Q: The target is a thioesterase from Rhodococcus, with this sequence: MRYDPRRTSLDLYPLQRTITPLFGDTDALGHINNVSIARYFEQARVLVMEAVSSTLGGTHPFERAVLAKIEINFLAEVFYPHDIVIATGVHRIGTSSVVIGSALFQHGRCVALADSVDVGTAAEGGSQPIPEASRVAFEKFRLAYGD

The starting minibinder has this sequence: MKLTPETEEKIRNLAEKFKAYARELAKEMKQPGEMVLSDRRKVPDAETGELVSVEFIWRILVDANGKASIEVEASANVDFELTLSD

A: All the structures and outcomes discussed here are a model's predictions, plausible but not confirmed by measurement.

Q: True or false: M35Y, in the binder's first strand, strengthens binding to the target.

A: False; predicted binding gets weaker, so the starting design remains the baseline. A flexible methionine becomes a bulkier, stiffer tyrosine, but neither version can be placed reliably on the target, so no contacts explain the loss.

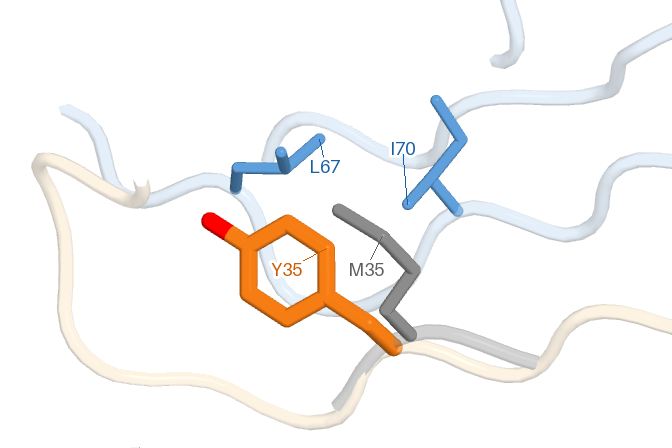
The binder's M35Y change beside target L67 and I70, with the old side chain in gray, the new one in orange and target residues in blue. Each close-up shows one of several predicted models, with close polar atoms joined by dashes; the text follows the consensus of the predictions, so the two can differ.

Q: Would swapping the baseline for a variant with P32K in a loop and L37E in the first strand improve our hit?

A: No, it is a predicted setback, and neither change is kept. Both put a charge in place of a nonpolar side chain. The binding mode stays uncertain, and their effects cannot be separated.

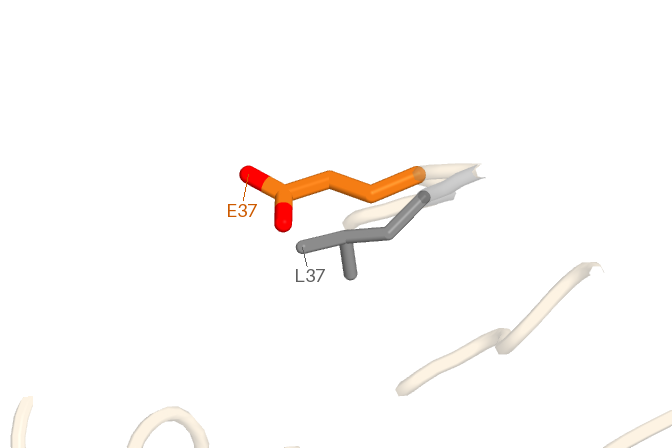
L37E, with the old binder laid onto the new pose and no target residue near enough to draw.

Q: Does L25V, in the binder's first helix, damage the interface?

A: Yes, binding is expected to suffer, and leucine stays. Valine is shorter and generally less suited to a helix, which may matter, but there is still no dependable picture of the complex to check that against.

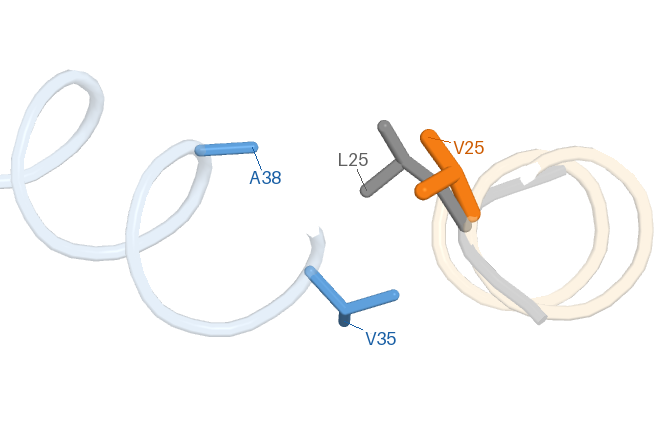
L25V on the binder, shown with target V35 and A38.

Q: Is the version with S38R, in the first strand, a better binder than the baseline?

A: Yes, it is predicted to be the better binder, and it becomes the baseline. Unlike the serine version, it settles into a defined position. Binder R38 forms a salt bridge with target E71 and rests against N73, while its backbone hydrogen-bonds to those of target I72 and F74. The salt bridge plausibly helps fix this strand-to-strand pairing in register, despite the like charge of target R2 nearby.

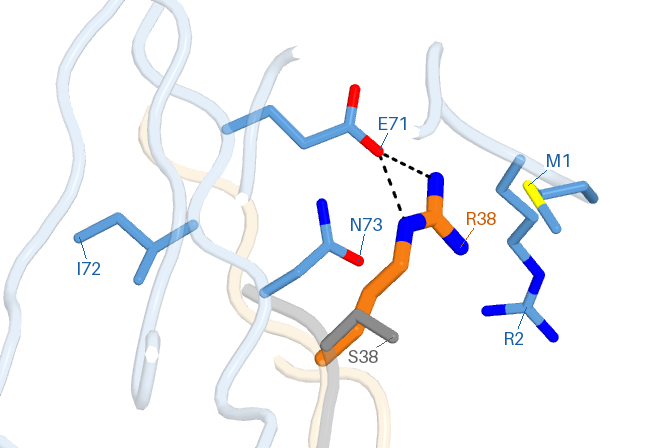
S38R on the binder, among target M1, R2, E71, I72 and N73.

Q: Weaker or stronger: the binder with L37P, in that same strand?

A: Much weaker, by prediction, so the change is dropped. Binder L37 lies against target I72 and F74, and with proline the model no longer finds a clear binding mode. Proline offers less hydrophobic reach and lacks a backbone NH, so it probably both removes packing and distorts the strand.

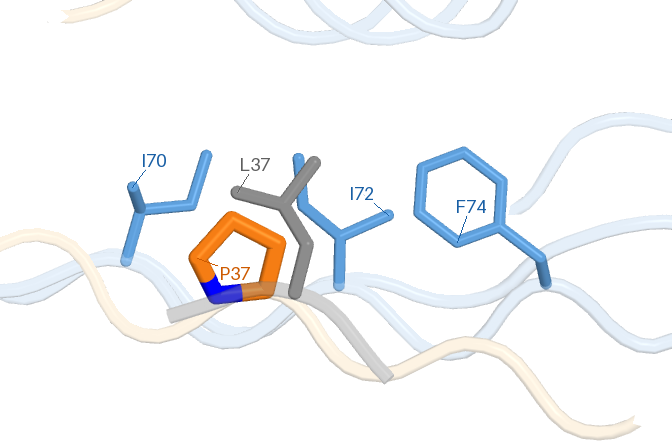
L37P on the binder, with target I70, I72 and F74.

Q: True or false: the binder loop change Q31S strengthens binding.

A: True, predicted binding improves, and S31 is carried forward. The glutamine sits against target V66, whereas the smaller serine only grazes V66 and L67. Less contact does not readily explain a gain, though a small residue may fit this loop more easily.

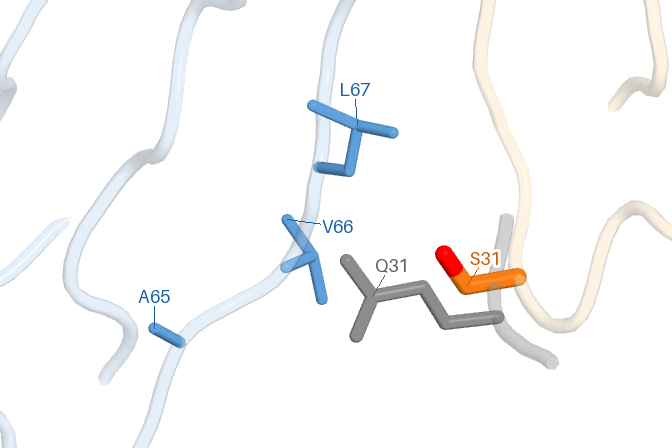
Q31S on the binder, beside target A65, V66 and L67.

Q: Would trading the baseline for L25A in the first helix plus E34D in the first strand improve the hit?

A: No, the model predicts a large setback, and both are discarded. In the baseline, binder L25 touches target V35. Binder E34 pairs its backbone with target A68 and I70, and lies along K69, forming a salt bridge with it. With both side chains shortened, the binder has no reliable placement. Lost reach at either site could be responsible.

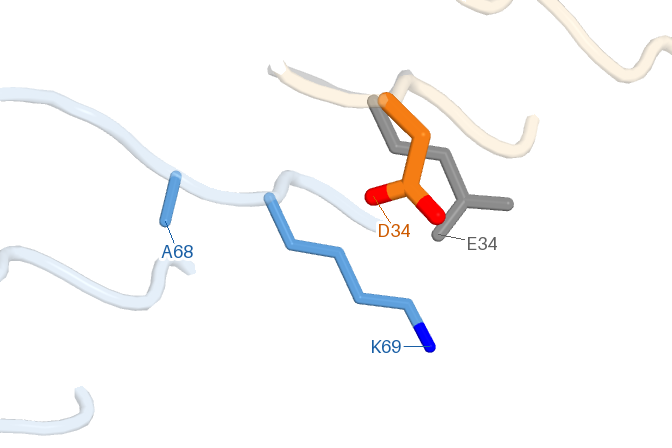
E34D on the binder, next to target A68 and K69.

Q: Do Y21E in the binder's first helix and W58A in its second strand together damage the interface?

A: No, they are predicted to benefit binding greatly, and both join the baseline. Binder Y21 leans on target N33 and N34, and binder W58 on target N34 and F74. After the changes, E21 hydrogen-bonds to N34 and A58 makes no lasting contact. Binder F18 also gains contact with target F74, and binder L25 with N34. Removing two bulky rings may let the helix settle closer, but this step cannot divide the credit.

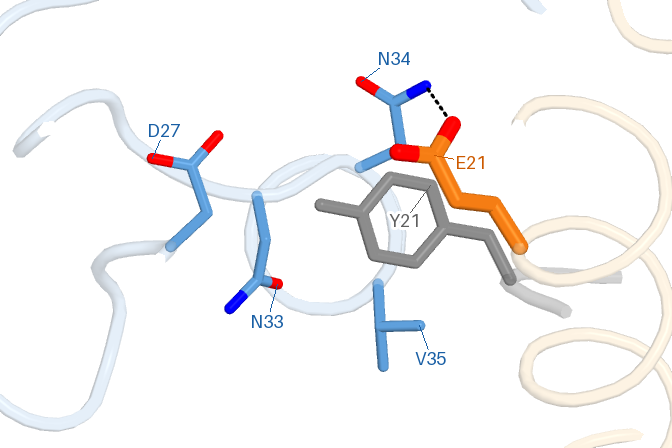
Y21E on the binder, with target D27, N33, N34 and V35.

Q: Is the version with E28Y in the first helix and P32F in the loop a better binder?

A: No, it is a poorer one in the model, and the baseline stands. Binder E28 has a salt bridge with target R39; tyrosine offers a hydrogen bond instead, along with contact to target V35. The salt bridge from binder K30 to target E42 also disappears, while binder position 32 only brushes target L67 either way. Lost charge pairing is a plausible cause, though P32F may contribute.

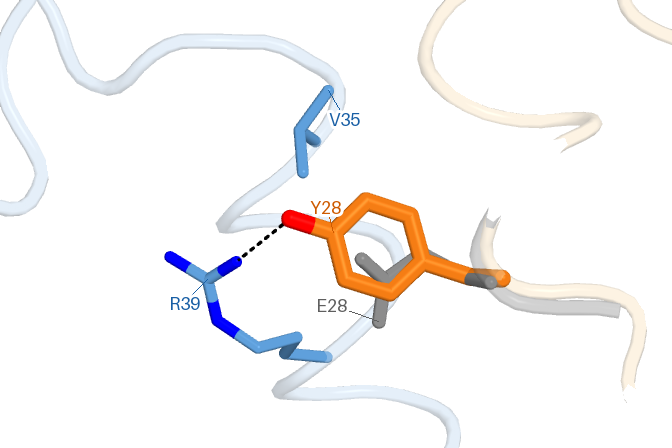
E28Y on the binder, shown with target V35 and R39.

Q: Weaker or stronger: the binder with E21Y, which returns tyrosine to the helix while keeping A58?

A: Weaker, as computed, so E21 stays. The glutamate hydrogen-bonds to target N34, which the tyrosine hardly reaches. This isolates one half of the earlier pair: with A58 present, glutamate helps in its own right, probably through that polar contact.

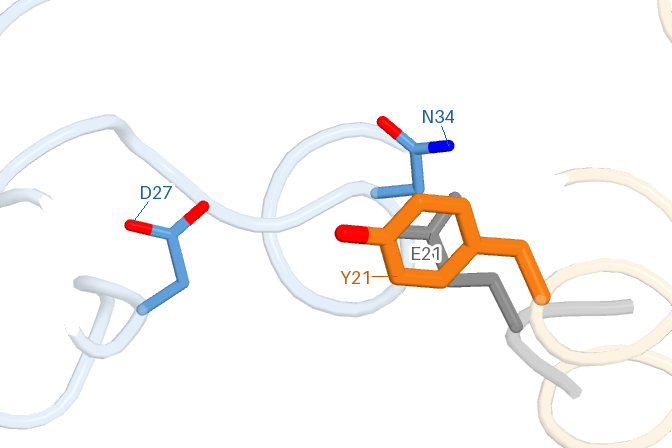
E21Y on the binder, near target D27 and N34.

Q: True or false: G33I, at the start of the binder's first strand, strengthens binding.

A: True, modelled binding improves, and I33 enters the baseline. Glycine scarcely meets target A68, whereas isoleucine rests against target L67. Its branched, hydrophobic side chain also suits a strand. Those benefits seem to outweigh two lost contacts, binder L25 with target N34 and the salt bridge from binder K30 to target E42.

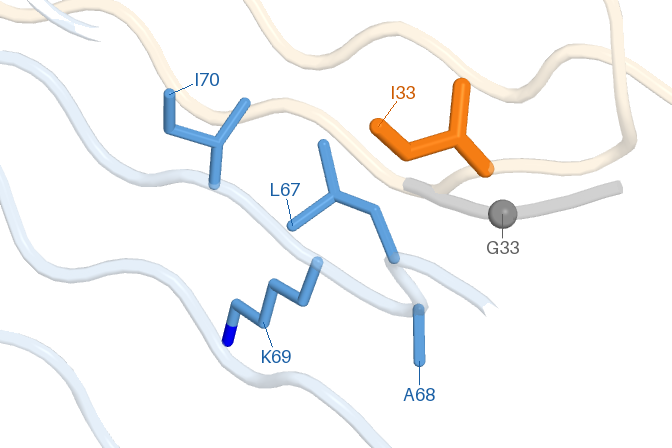
G33I on the binder, alongside target L67, A68, K69 and I70.

Q: Would swapping the baseline for R41K, farther along that strand, improve our hit?

A: No, it is predicted to be a lateral move, and R41 is retained. Both arginine and lysine form a salt bridge with target E77, so the interaction is preserved.

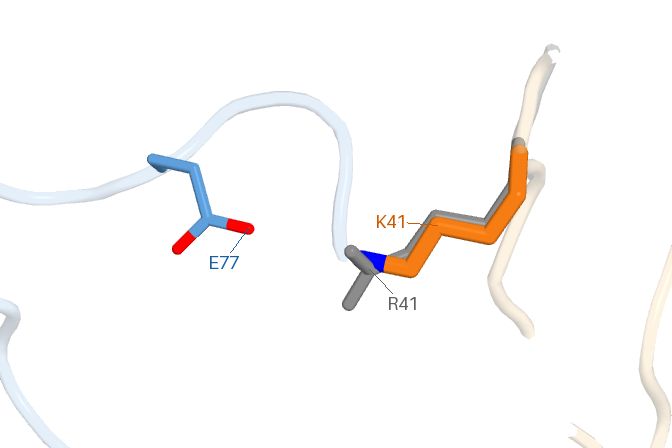
R41K on the binder, with target E77.

Q: Does combining F18K in the binder's first helix with M35F in its first strand damage the interface?

A: Yes, predicted binding suffers badly, and neither is kept. Binder F18 sits against target F74, while lysine finds no steady partner. Binder F35 keeps methionine's contact with target I70 and adds I72. Elsewhere, binder R38 gains packing against target E71, and binder L25 loses target A38. Losing the aromatic contact with F74 is a likely cause, but the larger ring at 35 could also disturb the fit.

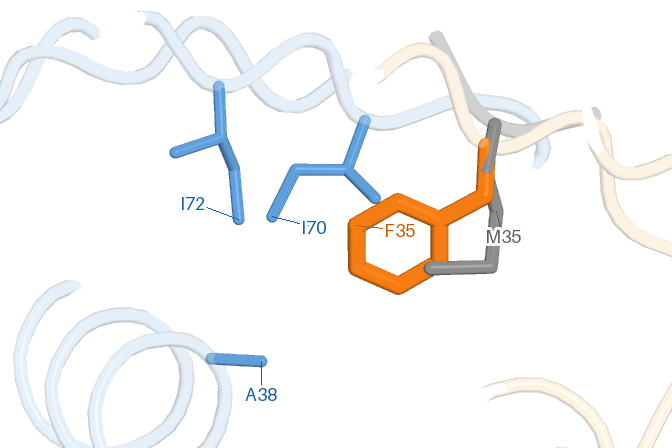
M35F on the binder, among target A38, I70 and I72.

Q: Is the version with R40M, in the first strand, a better binder than the baseline?

A: No, they are on par in the predictions, so R40 stays. Either side chain only skims target F74, which suggests that this position contributes little.

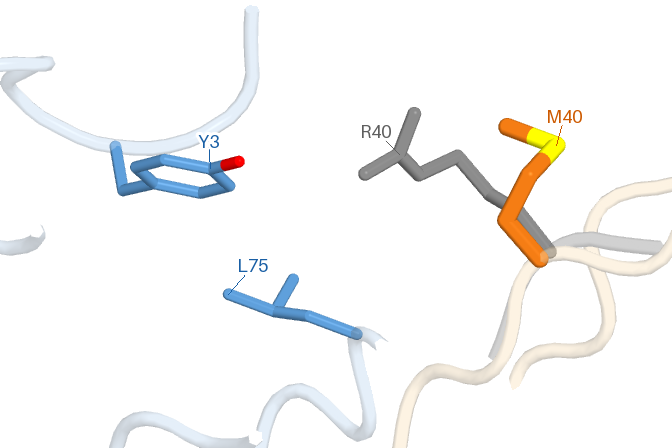
R40M on the binder, shown with target Y3 and L75.

Q: Weaker or stronger: the binder with L37V in the first strand?

A: Far weaker, according to the model, and leucine is kept. Leucine spans target I72 and F74, but valine reaches only F74, and the binder shifts. Binder E21 loses its hydrogen bond to target N34, and binder L25 leaves target V35 and A38. Instead, binder F18 meets target N34 and V35, and E21 meets V35. Valine is hydrophobic and suits strands, so leucine's length and shape appear to matter.

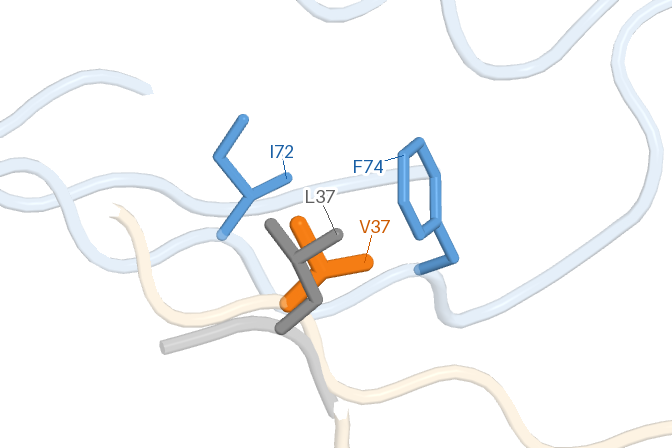
L37V on the binder, beside target I72 and F74.

Q: True or false: L37H, at the same binder position, strengthens binding.

A: False; predicted binding gets much weaker, and the baseline is unchanged. Leucine's fit against target I72 and F74 gives way to an uncertain binding mode. A flat, polar histidine ring is probably a poor match for that hydrophobic patch.

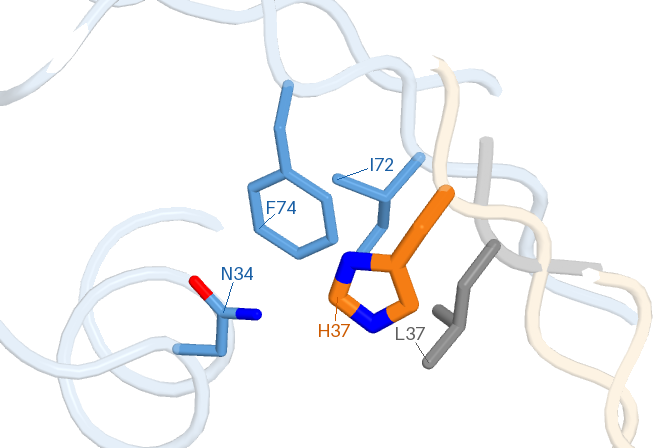
The L37H variant laid onto the earlier design's pose, with target N34, I72 and F74.

Q: Does R41L, in the binder's first strand, damage the interface?

A: No, binding is expected to hold, though without a gain R41 stays. Leucine gives up the salt bridge with target E77 and makes no steady contact in its place, so that bridge appears dispensable.

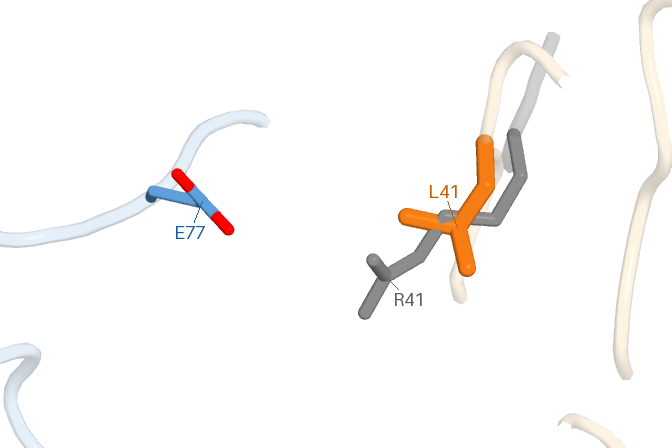
R41L on the binder, shown with target E77.

Q: Which design comes out best overall?

A: The one carrying Y21E, Q31S, G33I, S38R and W58A. It is predicted to bind far better than the start, with a confidently modelled interface. Its sequence is: MKLTPETEEKIRNLAEKFKAEARELAKEMKSPIEMVLRDRRKVPDAETGELVSVEFIARILVDANGKASIEVEASANVDFELTLSD

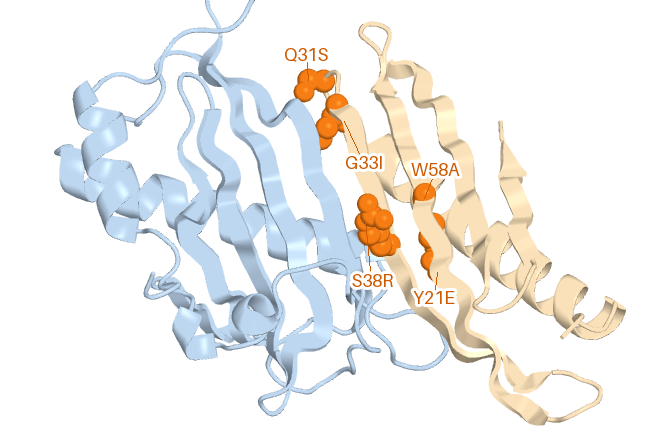
The whole final complex, with the target in pale blue, the binder in pale orange and the side chains that differ from the start as orange spheres.

Q: What does this target want from a binder?

A: The predictions favor a strand that pairs with the target's own, the backbones of binder E34, V36 and R38 bonding to target A68, I70, I72 and F74. Along it, they favor complementary charges, with arginine at 38 facing target E71 and glutamate at 34 facing K69, although E34 is never changed alone. Between these sit hydrophobic residues: binder I33 against target L67, M35 against I70 and, above all, L37 against I72 and F74.

On the binder's helix, they favor glutamate at 21 for target N34 and leucine at 25 for target V35 and A38. Paired changes suggest, less firmly, keeping binder F18 against target F74 and binder E28 opposite target R39. Serine is preferred to glutamine at loop position 31, while binder positions 40 and 41 tolerate the replacements tried.

The predictions argue against tyrosine at binder position 21, shortening L25 and, on evidence from the uncertain starting complex, tyrosine at 35. Most of all, they argue against replacing L37, where proline, valine and histidine each cost a great deal of predicted binding.